Nanobody edits against ferrous iron transport protein A

The target is ferrous iron transport protein A from Eubacteriales.

Target sequence: MELGLDAMAPGQRGRIATLVGSGPMARRLGDLGFVQGTGITCLYRSPAGDPTAYGIRGTVIALRKQDAARVRVRL

Starting nanobody binder, numbered sequentially along its chain: QVQLQESGGGLVQAGGSLRLSCAASGRSVSNLVVGWYRQAPGKERELVATIDTDGRTNYADSVRGRFTIARDNAKNTVYLQMNSLNPEDTAVYYCNAFDLSATESIIPGYWGQGTQVTVSS

Predicted complex (target, then binder):
């Protein structure tokens, strides 16, 4: 099952399938490890619904929904 | 920039209690989403508890009912009260903070250095 990273619920684990788009933001996400095959965990979502914190490569990074939606994840 | 300093870790017997402190400087904790995370040897870092700017809290299922996160704005400190500890709670506990007012798309959190909690049976 493939979904946008923004739709991933806290507690779920998956692997990155693709990063949608191009340009400076896509490059920044790729540099942080948002590339095919990387393991990712959804750790918590702000009560306001945005941003969401994800565990990736042993660290935690929060993304806004609009940027998390660029990332496709396979559960 | 925000600096976080954890304290209060140590060795405790099963069934015991500890209170961890995360003292912040550089920014008021009232404007940060603060969380406690833990990492046991050989395991991934996992979320334990969060407190947001409105004071709303969230807990991992494994600690719900036993741990309480609280914020003291006057001391610029966030606490994690850990009760009914068991050996499975043994880990390095990290404080983390995010500034939700940031306009950037990628929000790297601020991390403390960690404090060891060891629960003996």
């Amino acid at each position: 099952m493939e979904l946008g990273l923004d739709a991933m619920a806290p507690g779920q684990r998956g692997r990155i399938a693709t990063l949608v788009g191009s340009g400076p933001m896509a490059r920044r996400l790729g540099d942080l490890g948002f590339v095919q095959g990387t393991g990712i965990t959804c750790l918590y979502r702000s009560p306001a619904g945005d941003p969401t914190a994800y565990g990736i490569r042993g660290t935690v990074i929060a993304l806004r929904k609009q940027d998390a939606a660029r990332v496709r994840v396979r559960l | 920039q925000v600096q976080l300093q954890e304290s209060g870790g140590g060795l405790v017997q099963a069934g015991g209690s500890l209170r961890l402190s995360c003292a912040a400087s550089g920014r008021s904790v009232s404007n940060l989403v603060v969380g406690w995370y833990r990492q046991a040897p050989g395991k991934e870092r996992e979320l334990v508890a969060t407190i947001d700017t409105d004071g709303r809290t969230n807990y991992a299922d494994s600690v719900r009912g036993r741990f309480t996160i609280a914020r003291d704005n006057a001391k610029n400190t966030v606490y994690l009260q850990m009760n009914s500890l068991n050996p499975e709670d043994t880990a390095v506990y990290y404080c983390n903070a995010f500034d939700l007012s940031a306009t950037e798309s990628i929000i790297p959190g601020y991390w403390g250095q960690g404090t060891q909690v060891t629960v003996s049976s």

All structures and binding changes here are computed predictions, and none has been confirmed by measurement.

Is F98W/S105Y predicted to improve binding to the target? No, it makes predicted binding worse. In the starting binder's CDR3, F98 rests against target A53, V60 and A62, while S105 touches target M25 and hydrogen-bonds to target D67 and the backbone of target R64. The candidate cannot be placed reliably. Larger rings may crowd these sites, but neither edit can be blamed individually.

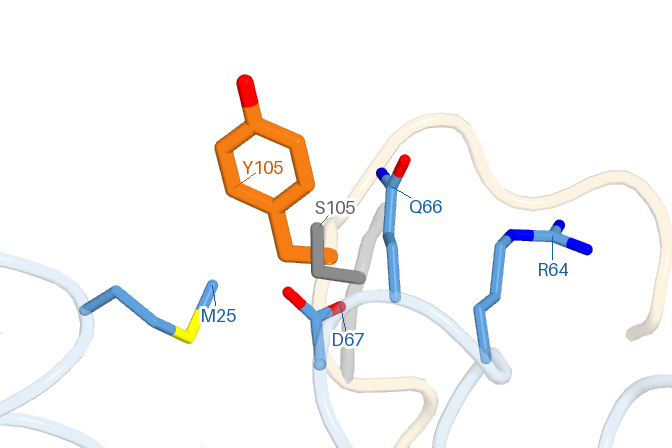
S105Y near target M25, R64 and D67, with the old side chain gray, the new one orange and target residues blue. The close-ups each come from a single predicted structure, whose polar contacts are dashed; the discussion ignores those that don't recur across predictions.

Does D52N confer improved recognition of the target in the model? No, recognition is essentially unaffected. D52, in CDR2, only grazes target P47. The neutral amide of N52 lies against that proline and hydrogen-bonds to the backbone of target R45. Other contacts shift too, with binder R56 leaving target P47, but there is no net gain and the edit is dropped.

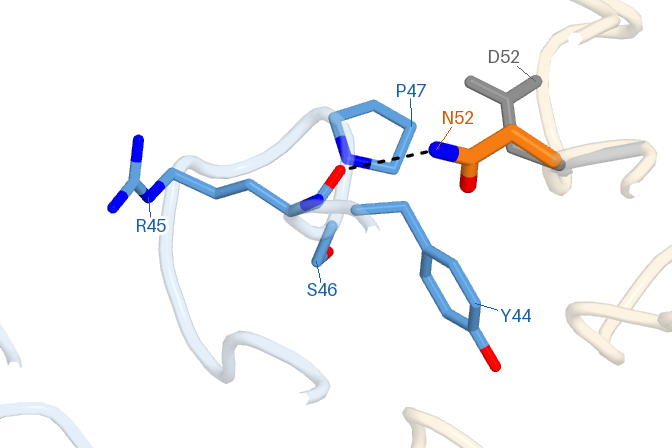
D52N near target Y44, R45, S46 and P47, with the old binder laid onto the new pose.

Is the D52V variant a stronger predicted binder than the best design so far? No, about equivalent. Valine removes a charge from a position that scarcely reaches target P47, so there may be little to lose. Its own contacts are uncertain because the pose is unreliable, and the starting design stays.

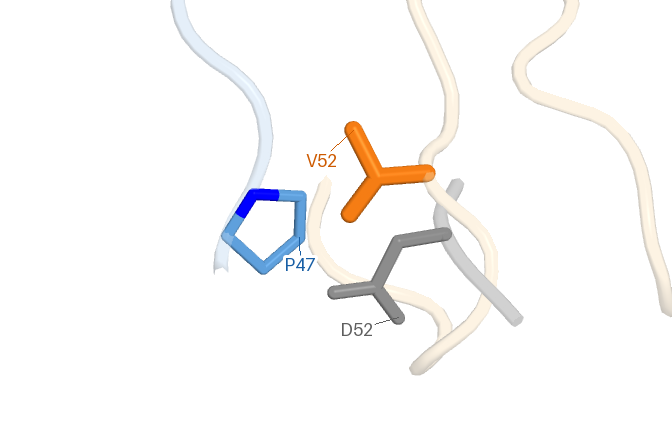
D52V beside target P47.

Would S105M/I107T be expected to make the binder better? Probably not; it looks unchanged. Methionine cannot make serine's hydrogen bond to target D67. Threonine is smaller and more polar than I107, a CDR3 residue that contacts target P51 and A62 and pairs its backbone with the latter. No dependable pose shows how these changes are tolerated, and the pair is set aside.

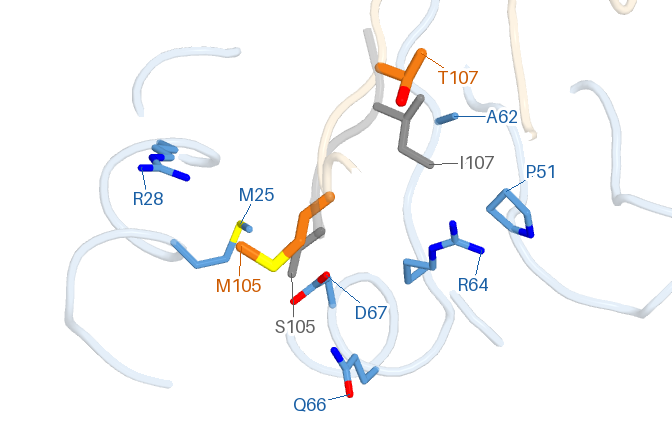
S105M/I107T near target M25, P51, A62, R64 and D67.

Does D52I/S105W leave predicted binding better or worse? Neither; it looks about equal. I52 settles against target P47. W105 gives up serine's hydrogen bonds and lies across target P24, M25 and R28, while binder I106 trades target M25 for I61. New nonpolar contact may simply offset the lost bonds, and the starting design remains the best so far.

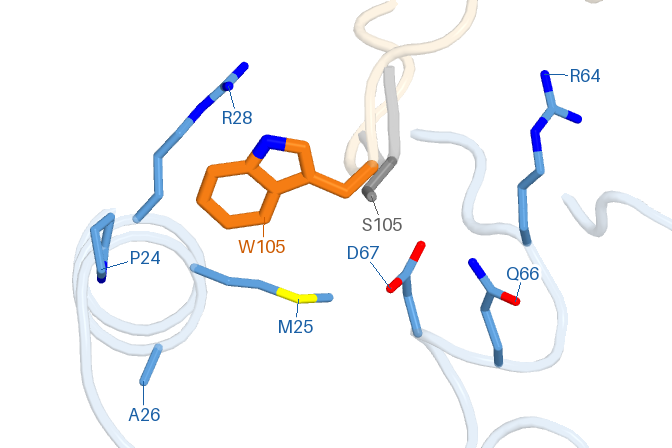
S105W near target P24, M25, R28 and D67.

Does F98L/P108L improve modelled binding to the target? Yes, by a large margin. L98 keeps only target V60 of the three residues phenylalanine touched. Also in CDR3, P108 had no lasting contact, whereas L108 reaches target I61. Binder L100 gains target Y44 and binder W111 gains target T59, although S105 loses its backbone bond to target R64. Two flexible, nonpolar leucines plausibly fit this hydrophobic strand better, but this candidate cannot separate their contributions. Both edits are carried forward.

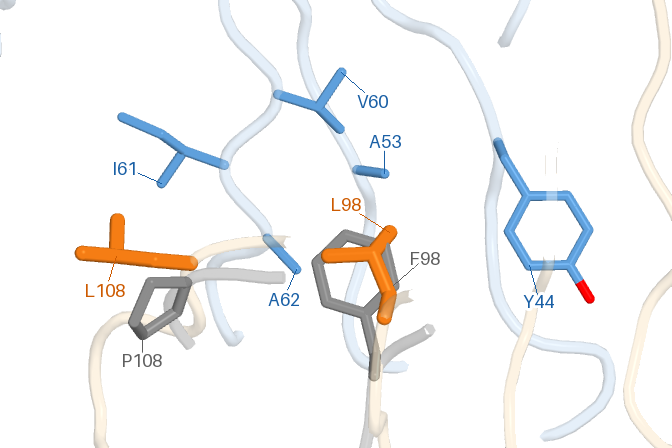
F98L/P108L near target Y44, A53, V60, I61 and A62.

Is R56Y/I107V predicted to confer improved recognition of the target? No, recognition worsens. R56, in CDR2, only brushes target P47, and Y56 finds no lasting partner. V107 keeps the backbone hydrogen bond to target A62 but, one carbon shorter, no longer nestles against it. That loss could explain the decline, though the tyrosine may contribute.

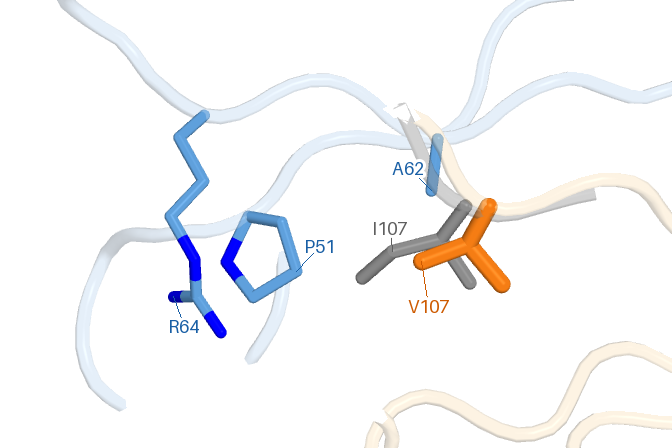
I107V near target P51, A62 and R64.

Is the D52V/L100P variant expected to bind more strongly than the best design so far? Yes, much more strongly. D52 by now hydrogen-bonds to target Y44, whereas V52 makes no consistent contact in this pose. In CDR3, L100 touches target Y44, S46 and P51, and P100 keeps only P51. Meanwhile binder L98 gains target A62 and binder I107 gains target P51. Proline may hold the loop in a shape that seats its neighbors better. D52V alone was neutral, but in a different background, so the credit stays with the pair and both edits are kept.

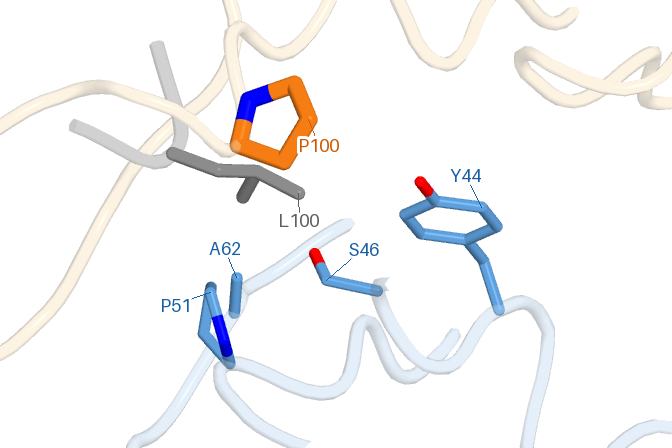
L100P near target Y44, S46, P51 and A62.

Would N96M/I107D make the binder better in the model? Probably not; it looks far worse. N96, at the base of CDR3, contacts target V60, and I107 covers target P51 and A62. The candidate has no trustworthy pose. Putting aspartate's charge on that nonpolar patch is a likely cost, although the longer methionine could also interfere.

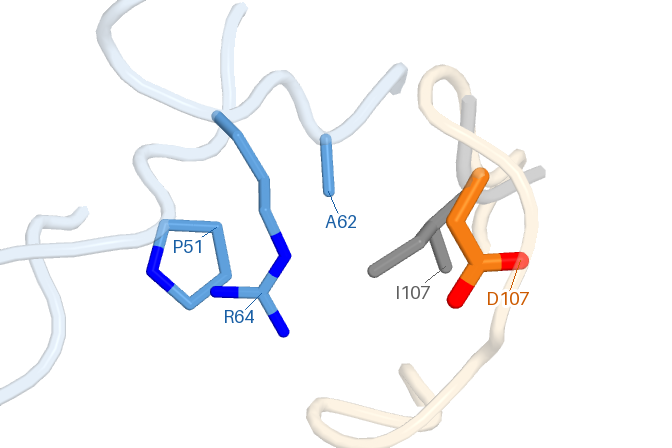
I107D near target P51, A62 and R64.

Does E104D leave the binder with better or worse predicted binding? Worse. Both residues at this CDR3 position hydrogen-bond to target R64 through their backbone. Aspartate keeps the negative charge on a shorter side chain, and the contacts do not explain the decline. E104 stays.

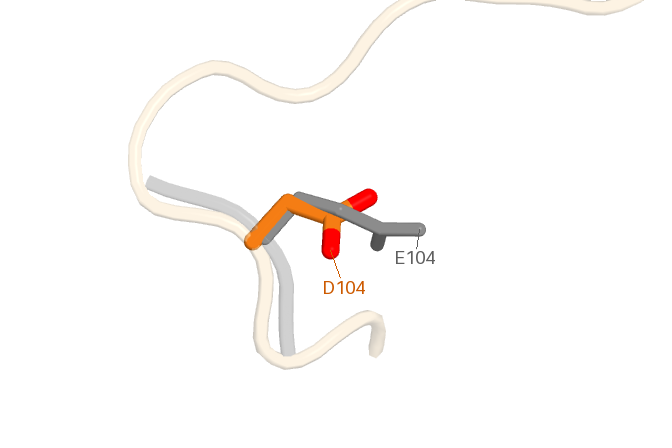
E104D, with no target residue close enough to be drawn.

Is N58I predicted to improve binding to the target? Yes. N58, in CDR2, has no persistent contact, while I58 meets target L43. Pairing two nonpolar side chains probably extends the hydrophobic interface. The gain comes even though binder R64 now sits near target R13, a like charge. This single edit joins the best design so far.

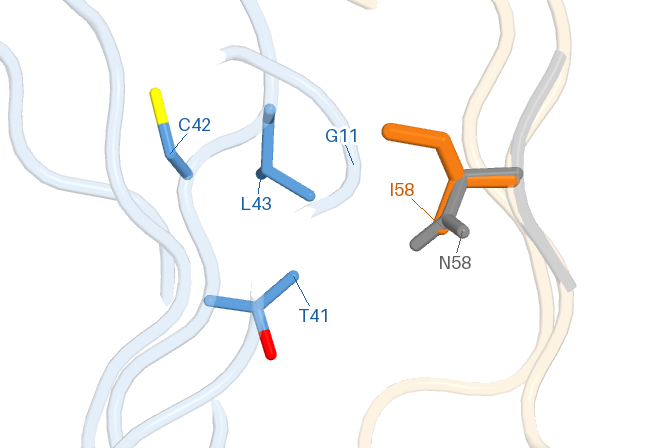
N58I near target T41, C42 and L43.

Does N96D/L108I confer improved recognition of the target in the model? No, recognition worsens sharply. N96 now only skims target T59 and V60, and L108 leans on target I61. No reliable pose emerges. Aspartate brings a charge close to a largely nonpolar surface, and isoleucine branches nearer the backbone than leucine, so either could disturb the fit.

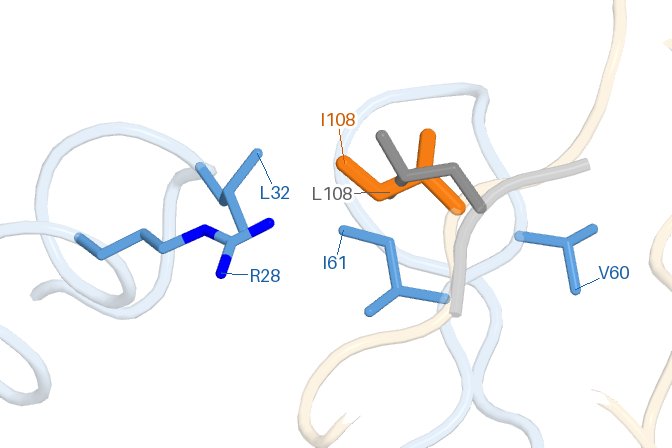
L108I near target R28, L32, V60 and I61.

Is the N96D/L108G variant a stronger predicted binder than the best design so far? No, far weaker. Glycine removes the side chain that meets target I61 and may loosen the loop, and again the binder cannot be placed with confidence. This candidate shares N96D with the previous one, so the aspartate could account for both results. Neither isolates position 108.

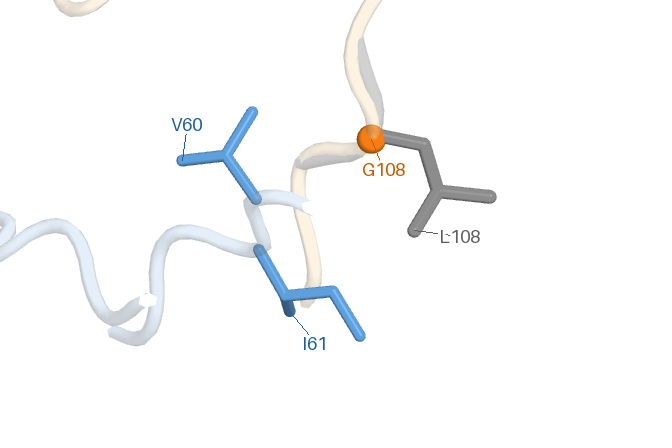
L108G near target V60 and I61.

Would L98T/I106D be expected to make the binder better? Probably not; it looks much worse. L98 spans target V60, I61 and A62, whereas T98 keeps only V60 and hydrogen-bonds to target Y44. I106, in CDR3, sits among target M25, R28, L29, L32 and L63. D106 exchanges all that packing for a salt bridge with target R28 and a backbone bond with target A62. Further salt bridges appear elsewhere, while binder T53 loses target Y44. The new polar links apparently cannot repay the lost hydrophobic contact.

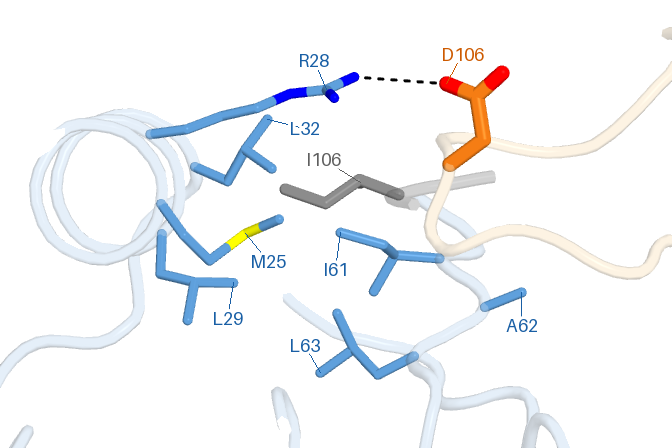
I106D among target M25, R28, L29, L32 and L63.

Is predicted binding better or worse with P100I? Worse. In the best design so far, P100 rests on target Y44. I100 touches both Y44 and P51 of the target, but binder I107 loses its contact with P51. Since leucine here also reached more of the target than proline did, proline's value may lie in shaping the loop.

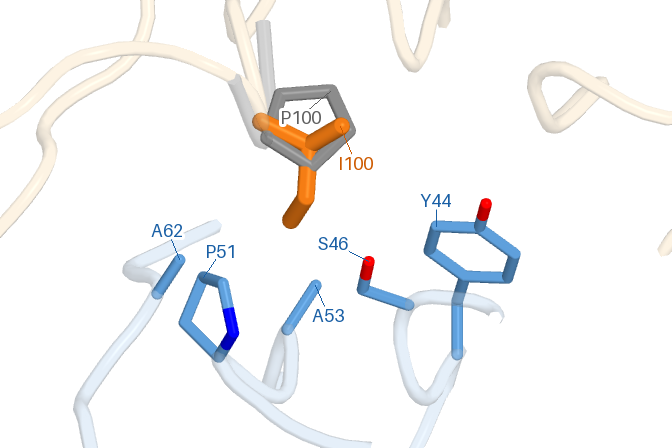
P100I near target Y44, S46 and P51.

Does I58L/L98R improve modelled binding to the target? No, it makes it far worse. I58 lies against target L43, and L98 against target V60, I61 and A62. The candidate's placement is uncertain. A long, charged arginine on that hydrophobic strand seems the likelier problem, but the milder change to leucine is not tested separately.

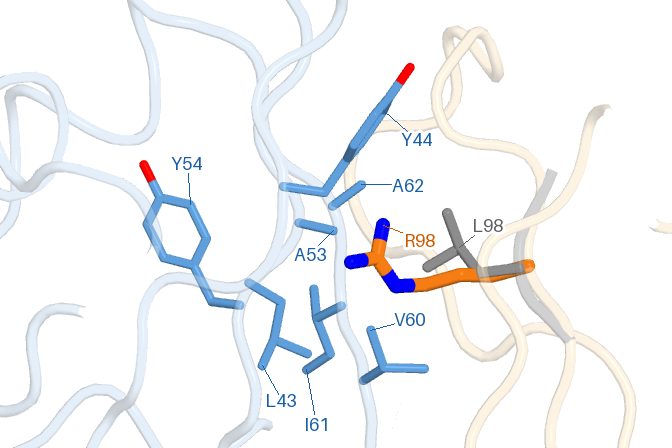
L98R near target Y44, V60, I61 and A62, with the variant laid onto the earlier design's pose.

Is L98F predicted to confer improved recognition of the target? No, recognition worsens greatly. The restored phenylalanine touches target Y44, A53, V60 and A62 but loses I61. Binder Y37 shifts from target G58 and T59 to V60, and binder T53 loses its hydrogen bond to target Y44, although S105 regains one to target D67. The rigid ring appears to push the binder into a less favorable seating. This lone reversal shows that leucine at 98 matters to the prediction in this background.

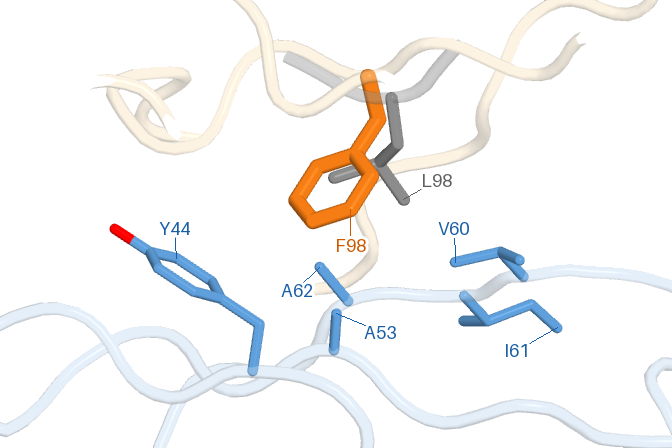
L98F near target Y44, A53, V60, I61 and A62.

The best design overall carries D52V/N58I/F98L/L100P/P108L. It is predicted to bind far better than the starting nanobody, and its interface is modelled with confidence.

Final sequence: QVQLQESGGGLVQAGGSLRLSCAASGRSVSNLVVGWYRQAPGKERELVATIVTDGRTIYADSVRGRFTIARDNAKNTVYLQMNSLNPEDTAVYYCNALDPSATESIILGYWGQGTQVTVSS

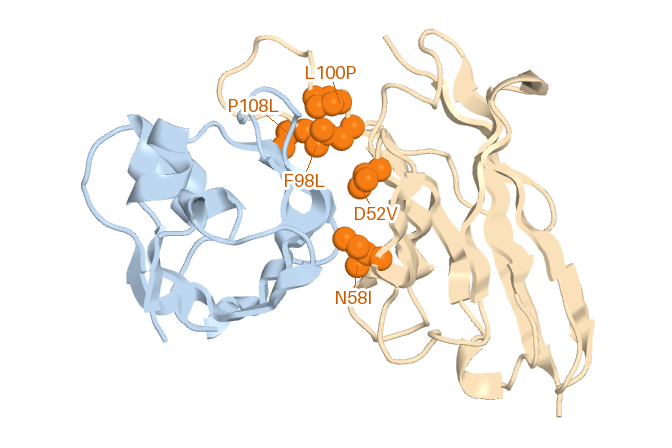
The whole final complex, with the target pale blue, the binder pale orange and side chains that differ from the start as orange spheres.

The predictions favor a binder that covers this target's hydrophobic surfaces with well-fitting aliphatic side chains. Binder L98 and L108 cover the target strand from V60 to A62, I106 sits between the target's M25 to L32 helix and L63, and I107 meets target P51 and A62 while pairing backbones with A62. Proline is preferred at binder position 100, glutamate over aspartate at 104, and isoleucine over asparagine at 58, where it reaches target L43.

Around this core, binder V33, V52, T53 and P100 gather at target Y44, framework Y37 and W111 meet target T59, and binder D61 forms a salt bridge with target R13. The backbones of binder A102 and E104 hydrogen-bond to target R64. Binder positions 52 and 105 look comparatively tolerant.

The predictions argue against an aromatic ring at binder position 98 and, less directly because those edits came in pairs, against charge at 96, 98, 106 or 107. Extra hydrogen bonds and salt bridges are not expected to help when they cost the hydrophobic fit.